# A nanobody against a fungal inhibitor I9 domain

A tyrosine on one of the target's strands sat at the centre of this site, offering both an aromatic face and a hydrogen-bonding hydroxyl. The target was an inhibitor I9 domain-containing protein from Agaricomycetes, possibly just one domain of it, and the binder was a 126-residue nanobody. All structures and binding effects here were predicted by computation, not measured.

Target sequence: MSDGAGSGTVAVAEYIVVFKEHATQEQVDRYAQDVSANGGHIEQRFGSLLNGFSATIPESYLTQLQGENLIDYIEPDQIVTTQ

Starting nanobody: EVQLVESGGGVVQPGGSLRLSCAASGFTIRRHAMYWYRQAAGIERELIASINVLGRIYYVKSVKGRFTISRDNSENTMYLQMNSLRAEDTGLYYCAKPEPGVIVRGRFPSPDQLYWGQGTLVTVSS

Numbering ran sequentially along each chain, without an antibody scheme. Each step made substitutions in the baseline, meaning the best design so far.

## CDR3 along the target strand

The first step, Gly101Arg, replaced a binder glycine whose backbone hydrogen-bonded to that of target Asp72. It scored below the baseline. The bond survived, but the arginine lay near target Lys20, where like charges may have repelled.

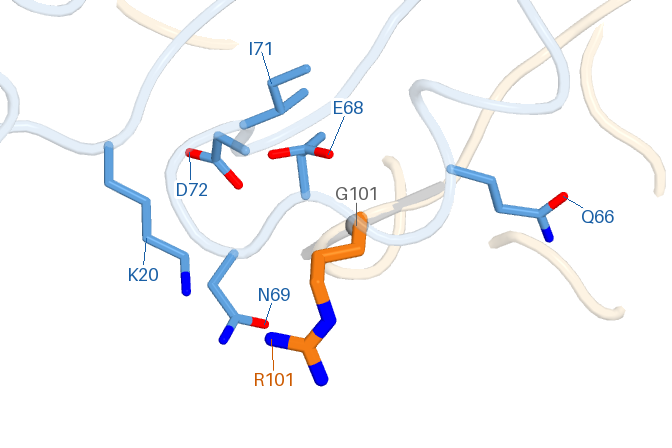
Gly101Arg near target Lys20 and Asp72, with the old side chain gray, the new one orange and target residues blue. These views use one predicted model apiece and draw its polar contacts as dashes; some don't hold up in repeat predictions, and the text doesn't count them.

Gly101Ser altered the same position, together with Arg105Gln. Binder Arg105 had rested against target Glu59 and Leu62, forming a salt bridge to Glu59 and a hydrogen bond to Thr63. The pair scored below the baseline. No reliable pose emerged, so the loss of that charge was only a possible cause.

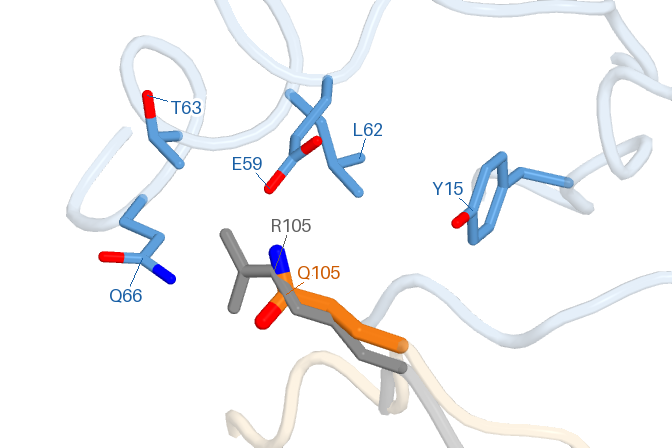
Arg105Gln beside target Glu59, Leu62 and Thr63.

## CDR1 and CDR2

Arg31Asp came with Val53Ile. Binder Arg31 had formed a salt bridge with target Glu21, touched Leu50 and hydrogen-bonded to Phe19 and Tyr73, while binder Val53 lay against target Ile16 and Leu50. This design scored far below the baseline and could not be placed with confidence. An acid facing Glu21 may have hurt, as may the bulkier isoleucine.

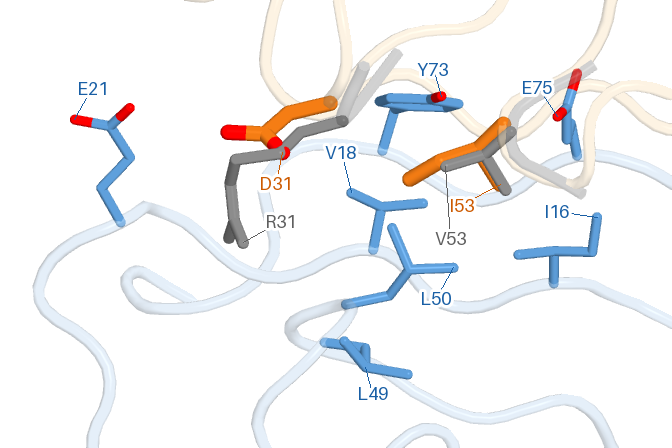
Arg31Asp and Val53Ile with target Ile16, Glu21, Leu50 and Tyr73.

Arg31Lys was paired with Leu54Phe, at a leucine touching target Ile16 and Phe46. The result scored below the baseline, again with an uncertain pose. Preserving charge and hydrophobic character was apparently not enough, though neither substitution could be blamed alone.

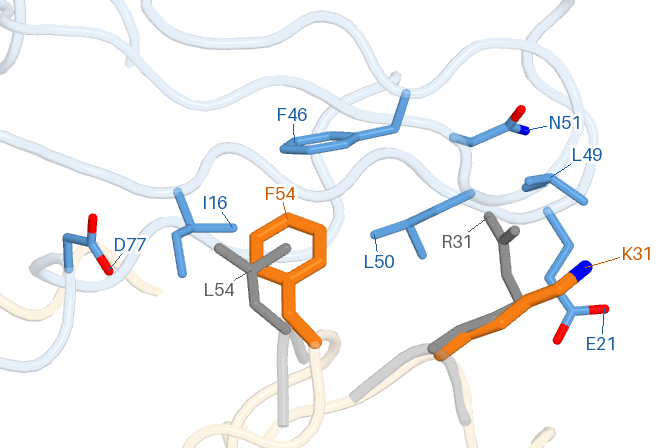
Arg31Lys and Leu54Phe with target Ile16, Glu21 and Phe46.

## The central tyrosine and the nearby helix

Pro98Leu changed a residue lying against target Tyr73, and Ser110Thr one without a lasting target contact. Together they scored above the baseline, and both were carried forward. Leu98 still met Tyr73, while binder Thr28 lost its hydrogen bond to target Glu21. Leucine may have covered the ring better, but the two substitutions were never separated.

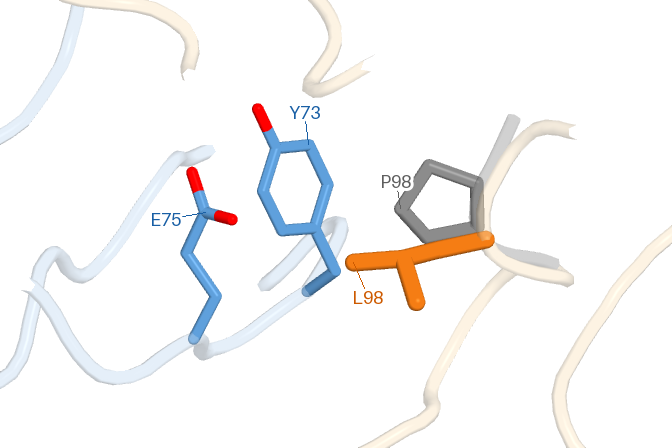
Pro98Leu beside target Tyr73 and Glu75.

Next, Arg105Gly replaced the side chain bonded to target Glu59 and Thr63. It scored far below the baseline. Glycine made no persistent contact, suggesting that the arginine had anchored CDR3 to this helix.

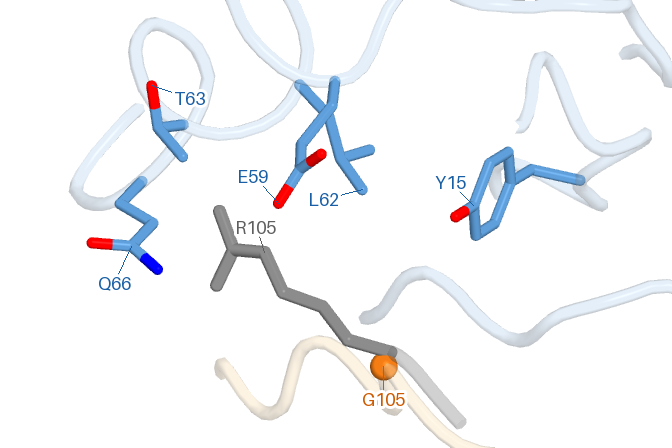
Arg105Gly near target Glu59, Leu62 and Thr63.

Ala33Tyr changed a CDR1 residue whose backbone hydrogen-bonded to target Tyr73. The score fell far below the baseline's. The tyrosine kept that bond and added packing against target Tyr73 and Glu75, so the contacts did not explain the drop.

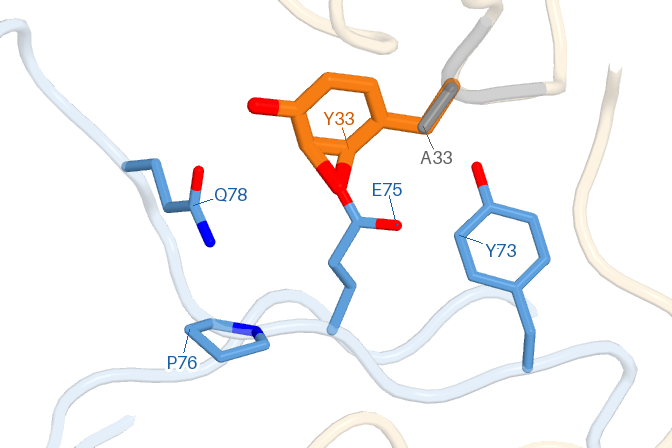
Ala33Tyr with target Tyr73 and Glu75.

Arg105Glu and Arg107Trp replaced, respectively, the partner of target Glu59 and Thr63 and a residue that grazed target Pro76. They scored far below the baseline, with no dependable pose. Repulsion between the new glutamate and Glu59 was plausible, although the tryptophan may have contributed.

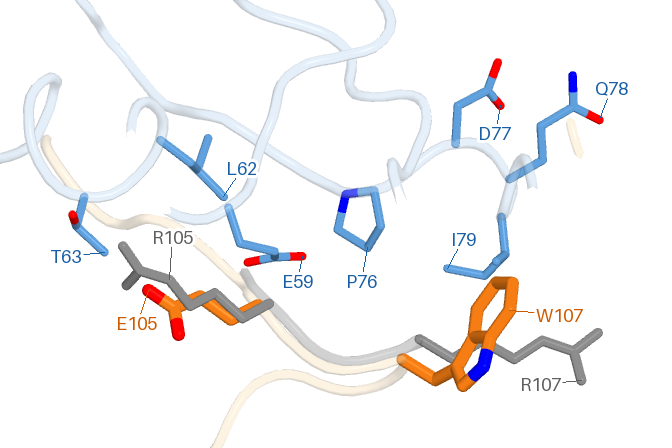
Arg105Glu and Arg107Trp with target Glu59, Thr63 and Pro76.

Leu98Tyr, at the contact with target Tyr73, was combined with Arg105Leu, at the link to target Glu59 and Thr63. This pair scored above the baseline and replaced it. Tyr98 lay against target Tyr73 and Glu75 and hydrogen-bonded to the latter, while Leu105 only brushed target Tyr15 and Leu62. Binder Thr28 and His32 also gained hydrogen bonds to target Glu21 and Asp72, respectively. A ring tipped with a hydroxyl plausibly suited this aromatic and acidic patch, though this step alone could not assign credit.

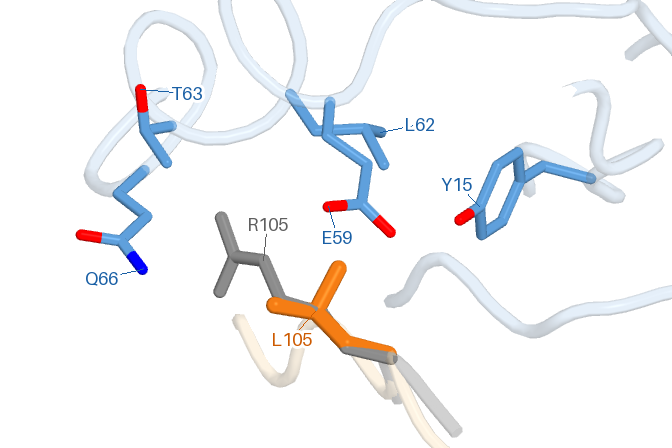
Arg105Leu near target Tyr15, Glu59 and Leu62.

## CDR3 between strand and helix

Val102Lys altered a residue paired, backbone to backbone, with target Ile74. It scored far below the baseline. The pairing remained, but binder Thr28 lost its bonds to target Glu21. Local contacts offered no explanation; perhaps the branched valine had helped keep the loop extended.

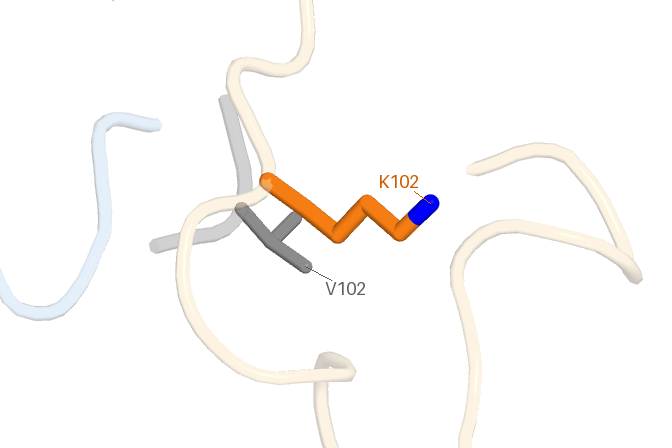
Val102Lys, with no target residue close enough to be drawn.

Leu105Arg put arginine back where leucine had lightly touched target Tyr15 and Leu62. Scoring above the baseline, it was kept. The salt bridge to target Glu59, the hydrogen bond to Thr63 and the packing against Leu62 all returned, although binder Arg31 lost contact with target Leu50. Arginine probably suited the helix by offering both a nonpolar stem and a charged tip. The earlier paired gain therefore pointed to Tyr98.

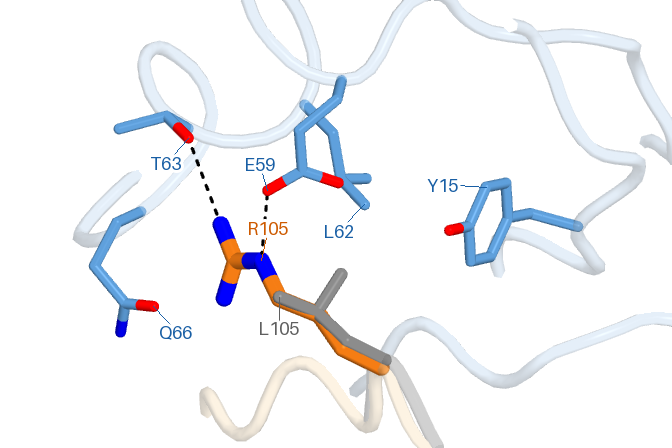
Leu105Arg beside target Glu59, Leu62 and Thr63.

Val104Ala came with Gly106Ala. The valine had paired with the backbone of target Ile74 and rested on Glu75 and Pro76, while the glycine just reached Pro76. The design scored far below the baseline. Ala104 kept the backbone bond and the Glu75 contact but lost Pro76, and binder Tyr98 lost its hydrogen bond to Glu75. Thinner packing, a less flexible loop or both may have been responsible.

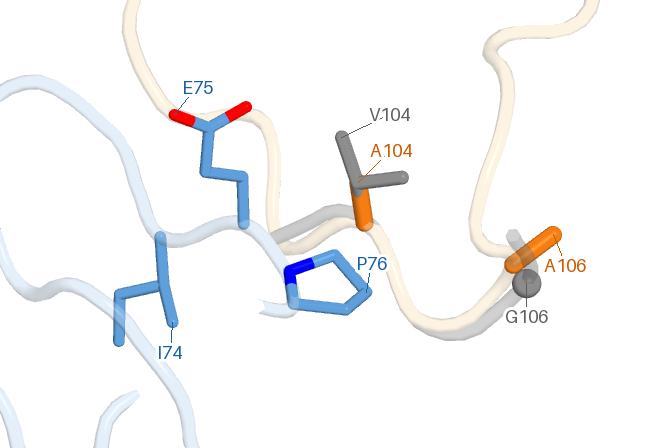
Val104Ala and Gly106Ala with target Ile74, Glu75 and Pro76.

## Around the edges of the site

In CDR2, Asn52Arg replaced a residue in faint contact with target Ile16 and Glu75. It scored about level with the baseline and was not kept. The arginine formed a salt bridge with Glu75 and a hydrogen bond to the backbone of target Pro76. Meanwhile, binder Arg31 traded its bond to target Leu49 for packing against Leu50. The cost of stripping water from the charges may have offset the new bonds.

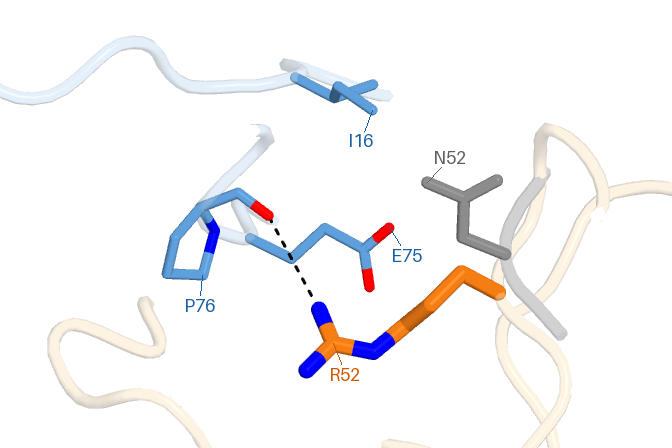
Asn52Arg with target Ile16, Glu75 and Pro76.

Gly101Tyr revisited the backbone partner of target Asp72 and scored below the baseline. The tyrosine retained that bond, touched target Lys20 and Asn69, and added hydrogen bonds to Lys20 and Gln66. However, binder Ile103 lost contact with target Leu65, hinting that the ring had shifted the loop.

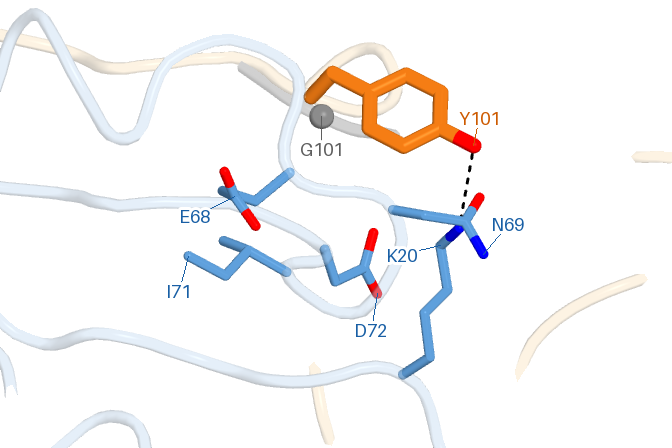
Gly101Tyr near target Lys20, Asn69 and Asp72.

Arg31Leu was joined by Gly106Trp. In this baseline, the arginine lay against target Glu21 and hydrogen-bonded to Leu49 and Tyr73, while the glycine skimmed target Pro76. The combination scored far below the baseline. Leu31 touched Glu21 and Leu50 and kept the Tyr73 bond but lost the one to Leu49, and Trp106 still hardly reached Pro76. Losing either the polar side chain or the glycine's flexibility could have mattered.

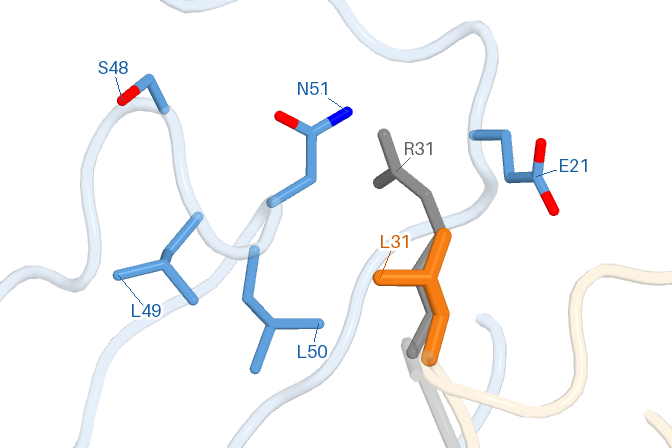
Arg31Leu with target Glu21, Leu49 and Leu50.

Gly101Gln placed an amide side chain on the residue paired with target Asp72. Its score was about even with the baseline, which stayed unchanged. Glutamine preserved the pairing and added hydrogen bonds to target Gln66, Gly67 and Glu68. These may simply have replaced bonds to water.

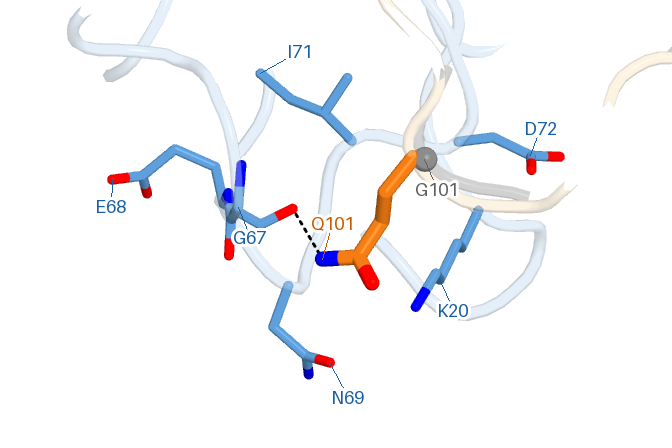
Gly101Gln near target Gly67, Glu68 and Asp72.

## What this target wants from a binder

The best design emerged from the Leu105Arg step and differed from the start only by Pro98Tyr and Ser110Thr. It scored far above the starting nanobody, and its interface was predicted with moderate confidence.

Final nanobody: EVQLVESGGGVVQPGGSLRLSCAASGFTIRRHAMYWYRQAAGIERELIASINVLGRIYYVKSVKGRFTISRDNSENTMYLQMNSLRAEDTGLYYCAKYEPGVIVRGRFPTPDQLYWGQGTLVTVSS

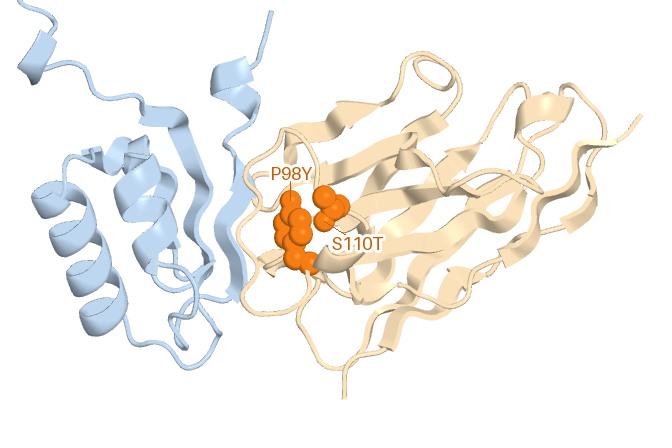
The whole final complex, with the target pale blue, the binder pale orange and side chains that differ from the start as orange spheres.

The predictions favored tyrosine at binder position 98, covering target Tyr73 and bonding to Glu75, and arginine at 105, reaching target Glu59, Leu62 and Thr63. Between them, the binder's backbone paired with target Asp72 and Ile74, with glycine at 101 and branched hydrophobic residues at 102 to 104. The best model also retained binder Arg31 beside target Glu21, Val53 and Leu54 on the hydrophobic patch around target Ile16, and Arg56 opposite target Asp77, though none of these was tested alone.

The predictions argued against removing the charge at binder position 105, tyrosine at 33, lysine at 102, and arginine or tyrosine at 101. Replacing Arg31, Val104 or Gly106 also looked risky, on evidence from paired substitutions only. Extra contacts at 33, 52 and 101 brought no gain in predicted binding.